Side-chain recognition between a minibinder and a Coprococcus DUF551 protein

A surface that mixes exposed hydrocarbon, open backbone and charged groups poses a problem of compensation: a partner must cover the nonpolar patches while replacing the hydrogen bonds that nearby polar groups made with water. The site studied here, on a DUF551 domain-containing protein from Coprococcus, posed this problem to a 66-residue minibinder. All structures and effects came from computation and interface scoring, and none from experiment.

Target sequence: MDSSAAENSQSGQSAIRGITAQEGVTMNRLTEWIGEGEDRHAIPRMDLRKNGHQACCNKLAEYEDLEETGMILKWIPVKWHVILDAEREEEGIPDDIVYYLDCPMPEDGEEIIVTDGKRVWTDENSIDIVGHCLESGNDWKDIKAWMPLPERYKG

Starting binder: QSLLERMLEEAAREARRRGVPPEDYLAEVQAFLKRKSRELGVKAPGNYVMVNDELLEYFLRVAAAQ

Predicted structure:
């Protein structure tokens, strides 16, 4: 793939500066993406002075430390899969199983954060004979994403 | 008749006996299933869903017609 990413990256920097408030919320980027498809990869921004790689490593280490201590909040998208007749026959799936949640799910009794794409609230998951349920009465099929509650503040 | 079907029929009979308004039948059946599942120690396996809300409503209507 012919790469003109360096010149496009400078144009992208100008566009990003046009939304200063959004840039302040998302923190300053140290990297830029170049290439497309399977060739897409990140490099330090071309306009970083000396030590661009060092700055990127320091930032990555900070994020890795946060991730290891549970400080990174990430939505887990809710996905579900309707079981097809061919799958049912091939896998020996009983007829009273109609579909499954094709994503990580919380434990029975776990308090969680959920969103339907409009609101965000805390809820509790439970598992009964028909499957996963929310104590609020909302249906998992209406939930776009969930995440575990963060650990308590330890300071 | 499976355990789930028996529990659904029992839940529907209980909701009718208590005079639960039809618009509340589904919520009452779900509450019953939760309590009974805890009592009996049964859960759907893994991330599978054994029956959806439409099937629950169907069972409630059939049981209420008795």
């Amino acid at each position: 793939m012919d790469s003109s990413a360096a010149e496009n990256s400078q144009s992208g920097q100008s566009a990003i500066r046009g939304i200063t408030a959004q840039e302040g919320v998302t923190m300053n980027r140290l990297t830029e993406w170049i290439g497309e498809g399977e060739d897409r990869h990140a490099i330090p921004r071309m306009d970083l002075r000396k030590n661009g790689h060092q700055a990127c490593c320091n930032k990555l280490a900070e994020y890795e430390d946060l991730e290891e201590t549970g400080m990174i909040l990430k939505w887990i998208p809710v996905k579900w899969h309707v079981i097809l007749d061919a799958e049912r026959e091939e896998e020996g799936i009983p007829d009273d199983i109609v579909y499954y949640l094709d994503c990580p799910m919380p434990e029975d009794g776990e308090e969680i954060i959920v969103t339907d794409g409009k609101r965000v609230w805390t809820d509790e998951n439970s598992i009964d004979i028909v499957g996963h349920c929310l104590e609020s009465g909302n249906d998992w099929k209406d939930i776009k994403a969930w995440m575990p509650l963060p650990e308590r503040y330890k300071g | 008749q499976s355990l789930l079907e028996r529990m659904l029929e029992e839940a529907a009979r209980e909701a009718r006996r208590r005079g639960v308004p039809p618009e509340d039948y589904l919520a009452e059946v779900q509450a019953f299933l939760k309590r009974k599942s805890r009592e009996l120690g049964v859960k759907a396996p893994g991330n599978y869903v054994m029956v959806n809300d439409e099937l629950l409503e169907y069972f409630l209507r059939v049981a209420a017609a008795q």

In the starting model, binder Leu3, Leu4, Met7 and Val42 gathered around target Ile129. The loop between the binder's second and third helices made backbone hydrogen bonds to the target through Ala44, Asn47, Val49 and Met50. Binder Lys34 and Lys43 formed salt bridges with target Glu135 and Asp108, respectively. Each variant was made from the current lead, initially this design, and compared with it.

Variant 1. Changing binder asparagine 47 to methionine made the modelled interaction much weaker. This loop asparagine had hydrogen-bonded to target His132 and to the backbone of target Leu101 and Cys103. A thioether cannot replace an amide in such bonds, which probably explained the loss, although the variant could not be placed reliably on the target.

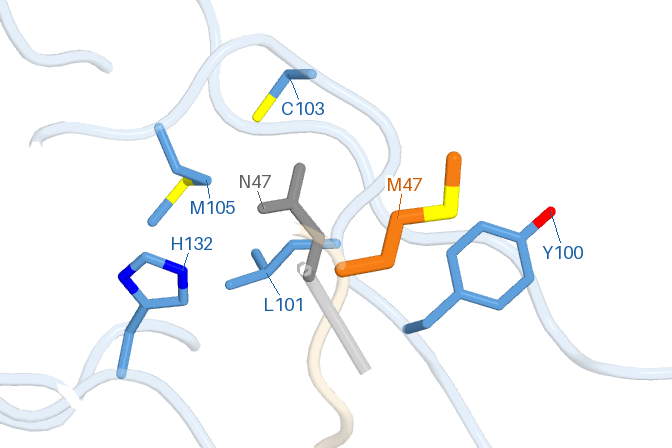
Asparagine 47 to methionine, with the old side chain gray, the new one orange, and target Tyr100, Leu101, Cys103, Met105 and His132 blue. These views use one predicted model apiece and draw its polar contacts as dashes; the discussion ignores those that don't recur across predictions.

Variant 2. Binder asparagine 47 to phenylalanine, combined with valine 49 to arginine, was far inferior by the score. No dependable complex emerged. The first edit again removed the amide, and the second put a long, charged side chain where valine had rested against target Tyr99. Either could have been responsible.

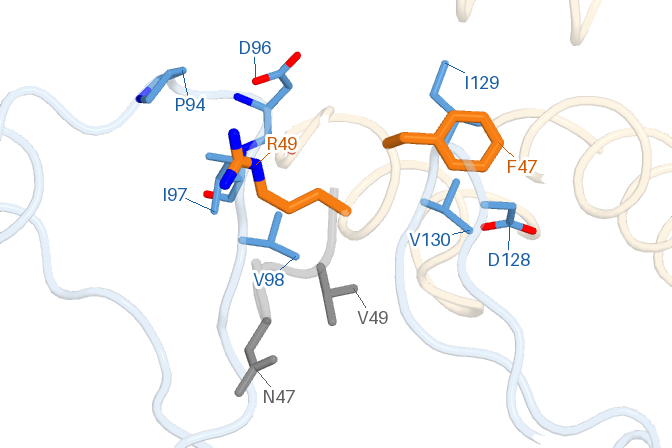
Asparagine 47 to phenylalanine and valine 49 to arginine, laid onto the earlier pose, with target Asp96, Ile97, Val98, Ile129 and Val130.

Variant 3. Binder asparagine 52 to tyrosine left predicted affinity essentially unchanged and was not kept. The asparagine, in the third helix, had only grazed target Tyr99. Tyrosine lay along target Gly137, Asn138 and Asp139 and hydrogen-bonded to the backbone of target Leu134, while binder Met50 lost touch with target Ile97. The added contacts brought no evident net benefit.

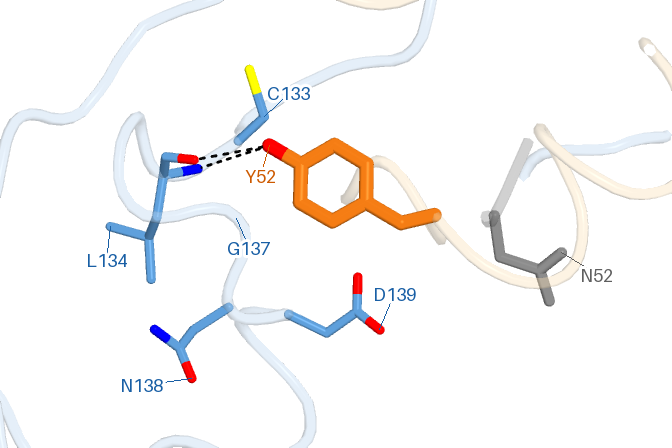
Asparagine 52 to tyrosine, with the old binder laid onto the new pose, beside target Leu134, Gly137, Asn138 and Asp139.

Variant 4. Binder valine 42 to isoleucine and methionine 50 to aspartate together had a strongly negative predicted effect. In the lead, these loop residues had covered nonpolar groups, Val42 at target Ile129 and Met50 at target Ile97 and Val130. The variant's binding geometry was uncertain. Burying a carboxylate against hydrocarbon seemed the likelier fault, but neither edit was tested alone.

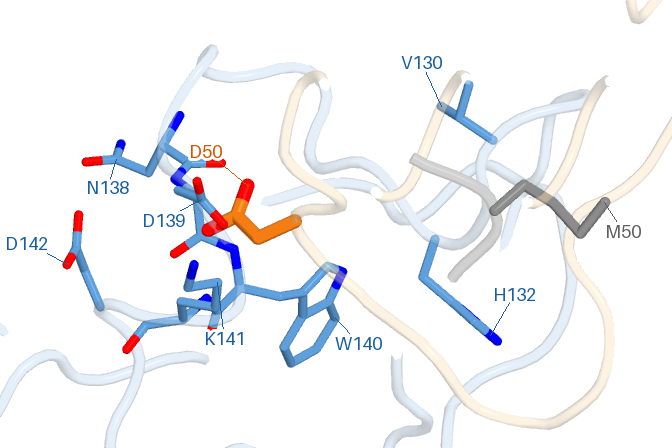
Methionine 50 to aspartate, laid onto the earlier pose, with target Val130, His132, Asp139, Trp140 and Lys141.

Variant 5. Binder lysine 34 to proline was expected to reduce affinity greatly. The edit removed the charge that had paired with target Glu135, and no convincing bound arrangement was found. Proline also lacks a backbone amide hydrogen and may have distorted the second helix, where this residue sat.

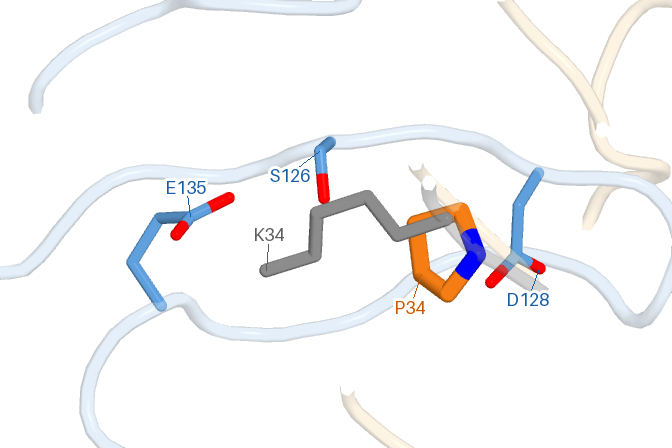
Lysine 34 to proline, laid onto the earlier pose, with target Ser126, Asp128 and Glu135.

Variant 6. With binder valine 49 changed to tryptophan and valine 51 to glutamine, the modelled interaction became much weaker. The two loop valines had touched target Tyr99 and Val130, respectively. The indole may have crowded the loop's backbone pairing, or the polar glutamine may have suited its surroundings poorly. The effects could not be separated, and there was no trustworthy structure to consult.

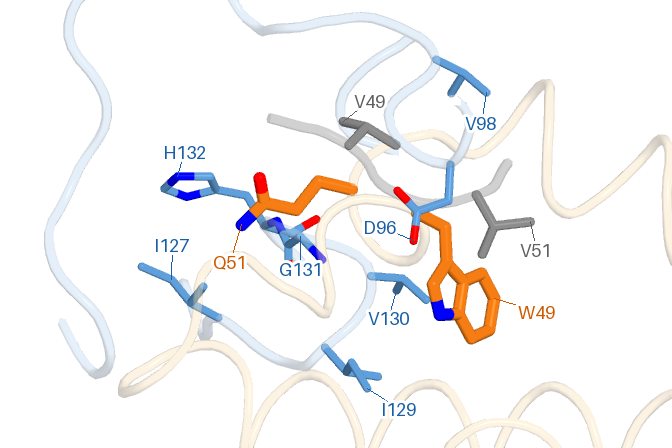
Valine 49 to tryptophan and valine 51 to glutamine, laid onto the earlier pose, with target Asp96, Val98, Ile129, Val130 and His132.

Variant 7. Binder lysine 34 to arginine was inferior by the score. Arginine preserved the positive charge that had faced target Glu135, yet the binder's placement became uncertain. Charge alone therefore seemed insufficient, perhaps because the broad guanidinium group fitted less well than lysine's compact ammonium group.

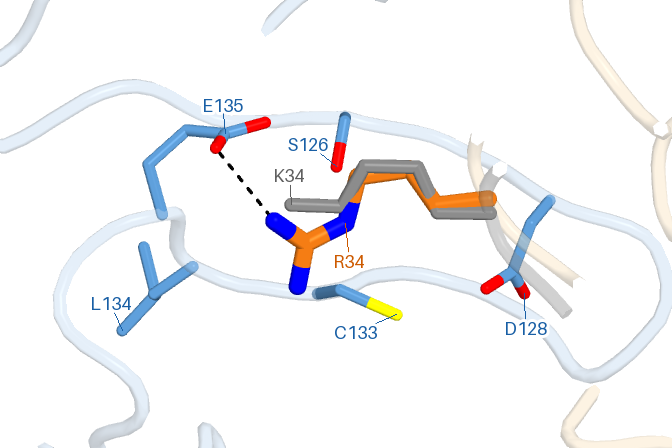
Lysine 34 to arginine, with target Ser126, Asp128, Cys133, Leu134 and Glu135.

Variant 8. For binder leucine 33 to lysine, the predicted effect was negative, and the starting design remained the current lead. This second-helix leucine had made only glancing contact with target Asp128, Ile129 and Val130, and the variant gave no well-defined complex. A charge may have been costly beside that largely nonpolar patch, or may have disturbed the binder's own packing.

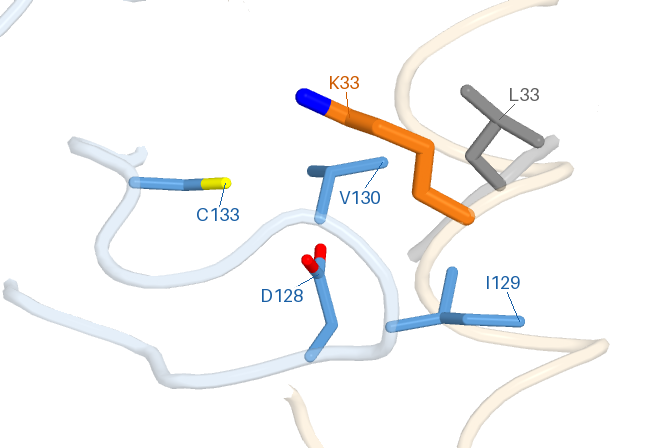
Leucine 33 to lysine, with target Asp128, Ile129, Val130 and Cys133.

Variant 9. Binder arginine 6 to methionine, together with asparagine 52 to tryptophan, was superior by the score, and both edits entered the current lead. Position 6, in the first helix, had no persistent target contact before or after. The backbone of Trp52 gained a hydrogen bond to target Asp139, and binder Asp53 no longer lay close to that like charge in this model. Binder Leu4 and Tyr48 also reached target Asp96 and Ile93, respectively, although binder Asn47 lost its bond to target His132. The contacts pointed toward position 52, but the gain could be assigned only to the pair.

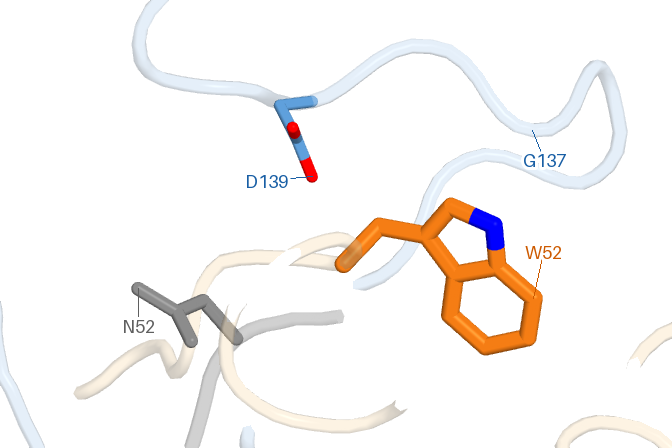
Asparagine 52 to tryptophan, with the old binder laid onto the new pose, beside target Gly137 and Asp139.

Variant 10. Binder leucine 55 to phenylalanine had a large negative predicted effect. The leucine had extended from the third helix to target Val130, whereas the variant could not be positioned with confidence. The larger, rigid ring may have been hard to accommodate between helix and target.

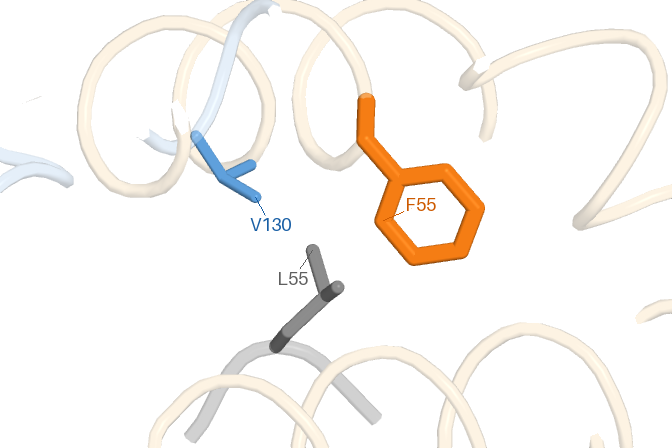
Leucine 55 to phenylalanine, laid onto the earlier pose, with target Val130.

Variant 11. Binder leucine 4 to methionine was expected to reduce affinity. Both side chains reached from the first helix to target Asp96, Ile129 and Val130, so the local contacts did not explain the result. Elsewhere, a salt bridge between binder Arg38 and target Asp108 disappeared, possibly reflecting a shift in how the binder sat.

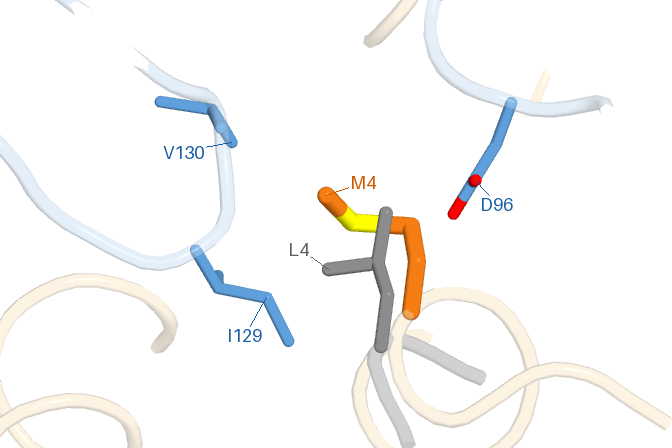
Leucine 4 to methionine, with target Asp96, Ile129 and Val130.

Variant 12. Changing binder valine 51 to proline made the modelled interaction much stronger, and this variant became the current lead. In the preceding lead, valine had lain against target Tyr99 and Lys141; proline met both and also target Trp80. Binder Asp53 gained a salt bridge with target Lys141, binder Glu54 met target Tyr99, and binder Leu33 met target Ile129, while binder Leu55 drew away from target Val130. Proline rings sit well against aromatic faces, and the restricted backbone may also have fixed a favorable entry from the loop into the third helix.

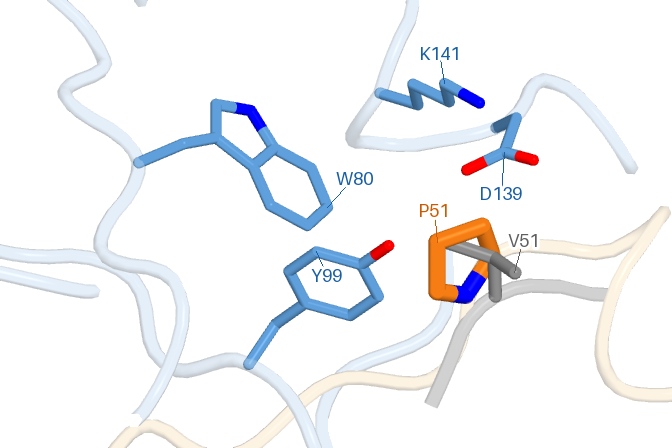
Valine 51 to proline, with target Trp80, Tyr99, Asp139 and Lys141.

Variant 13. Binder methionine 7 to isoleucine was expected to enhance affinity and was carried forward. Contact between this first-helix position and target Ile129 actually diminished, and backbone hydrogen bonds from binder Gly46 and Met50 were lost. However, binder Leu33 gained contact with target Val130, and binder Val49 with target Tyr100 and Trp140. The benefit was plausibly indirect, with the shorter, branched residue letting other nonpolar groups settle closer.

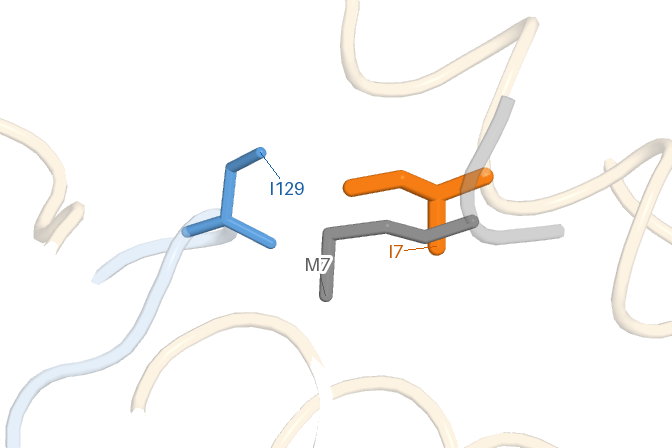
Methionine 7 to isoleucine, with target Ile129.

Variant 14. Binder lysine 34 to leucine was far inferior by the score. Leucine touched target Ser126 but could not retain the salt bridge to target Glu135. A bridge gained between binder Arg38 and target Asp108 did not compensate. Taken with the proline and arginine variants, this suggested that both the charge and the shape of lysine mattered.

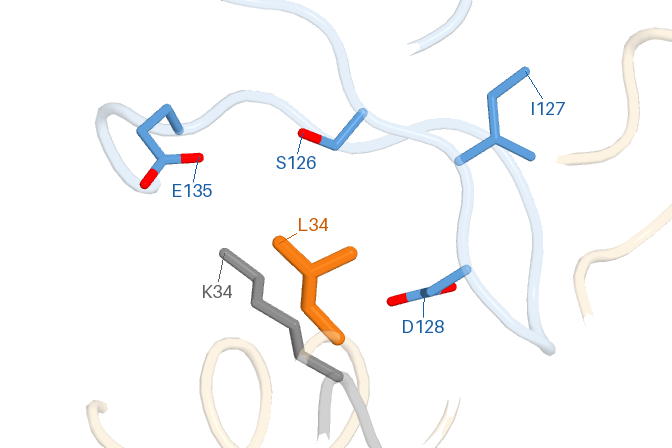
Lysine 34 to leucine, with target Ser126, Ile127, Asp128 and Glu135.

Variant 15. Binder isoleucine 7 to methionine, paired with alanine 44 to glutamine, weakened the modelled interaction sharply. Met7 regained its contact with target Ile129. In the loop, Gln44 kept alanine's backbone bond to target Asp128 and added contacts with target Ile97, Ile129 and Gly131, but binder Val49 lost target Trp80 and Tyr100. Undoing the favorable edit at position 7 presumably explained part of the decline, and its size suggested that the bulkier glutamine also unseated the loop.

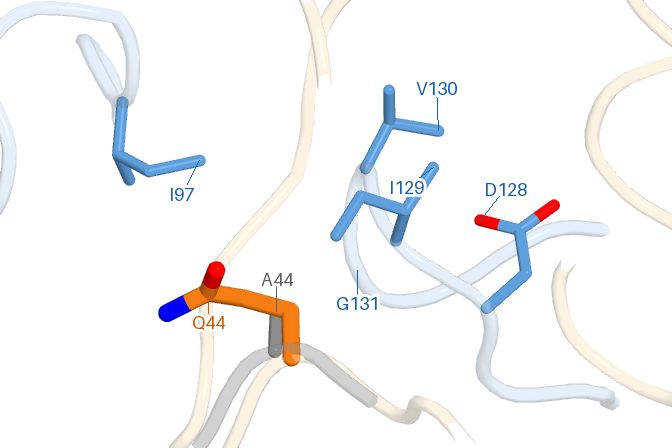
Alanine 44 to glutamine, with target Ile97, Asp128, Ile129, Val130 and Gly131.

Variant 16. For binder valine 49 to methionine, the predicted effect was strongly negative. Valine had nestled among target Trp80, Tyr99, Tyr100, Leu101 and Trp140. Methionine retained the backbone bond to Tyr99 and reached target Lys141, but gave up Trp80 and Tyr100. Binder Pro51 also lost target Trp80, and binder Asp53 lost its salt bridge. The longer chain apparently fitted this aromatic cluster poorly and displaced its neighbors.

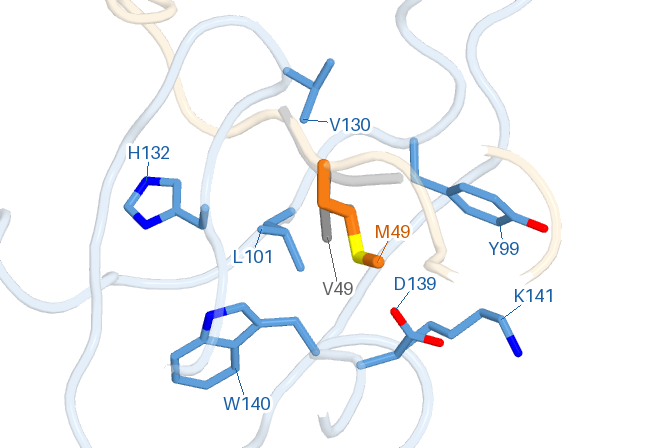
Valine 49 to methionine, with target Tyr99, Leu101, Trp140 and Lys141.

Variant 17. Binder leucine 55 to phenylalanine, now made in the lead carrying Ile7 and Pro51, was again expected to reduce affinity greatly. The ring pressed against target Val130, which leucine had only brushed. Meanwhile, binder Val49 lost target Tyr100 and Trp140, and binder Ser2 lost a hydrogen bond to target Asp96. Closer contact at one point seemed to cost a better fit elsewhere.

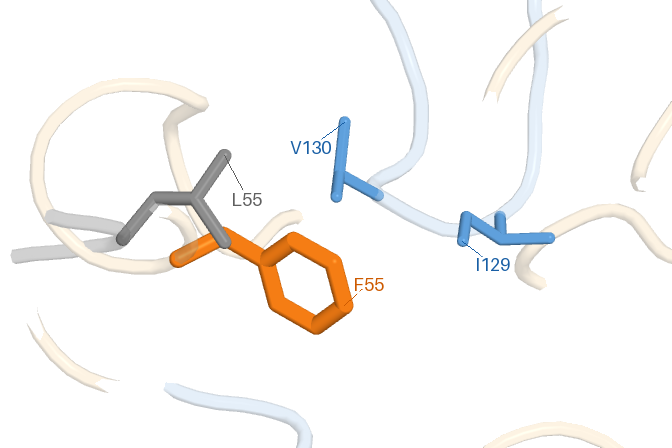
Leucine 55 to phenylalanine, with target Ile129 and Val130.

The best design overall was variant 13, which was far superior to the start by the score. It carried arginine 6 to methionine, methionine 7 to isoleucine, valine 51 to proline and asparagine 52 to tryptophan.

Final binder: QSLLEMILEEAAREARRRGVPPEDYLAEVQAFLKRKSRELGVKAPGNYVMPWDELLEYFLRVAAAQ

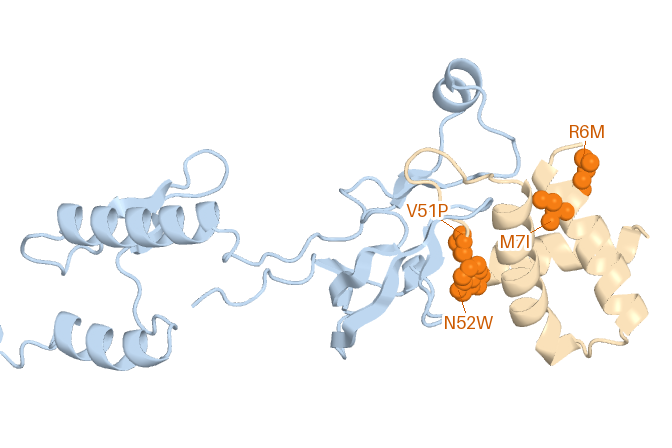
The whole final complex, with the target pale blue, the binder pale orange, and side chains that differ from the start as orange spheres.

The predictions favored a binder whose loop paired with the target backbone and carried closely fitted side chains. These were a small alanine at binder position 44, an asparagine at 47 bonding to the backbone of target Leu101 and Cys103, a compact valine at 49 in the aromatic cluster, and a proline at 51 against target Trp80 and Tyr99. Binder Tyr48 covered target Ile83, Ile93, Ile97 and Tyr100, although it was never varied. The patch at target Ile129 and Val130 was met by nonpolar binder residues at 3, 4, 33, 42 and 50, with isoleucine preferred to methionine nearby at 7.

Around this core, the predictions favored binder Lys34 opposite target Glu135, and the final model also paired binder Lys43 with target Asp108 and binder Asp53 with target Lys141. Binder Trp52, beside target Cys133 and Asp139, was supported only jointly with Met6. The predictions disfavored every tested replacement of binder Asn47 or Lys34, methionine at 4, added bulk at 44, 49 or 55, and charge at 33 and probably at 50. A larger side chain that gained contacts of its own was generally a poor predicted bargain when the loop lost its fit among the target's aromatic rings.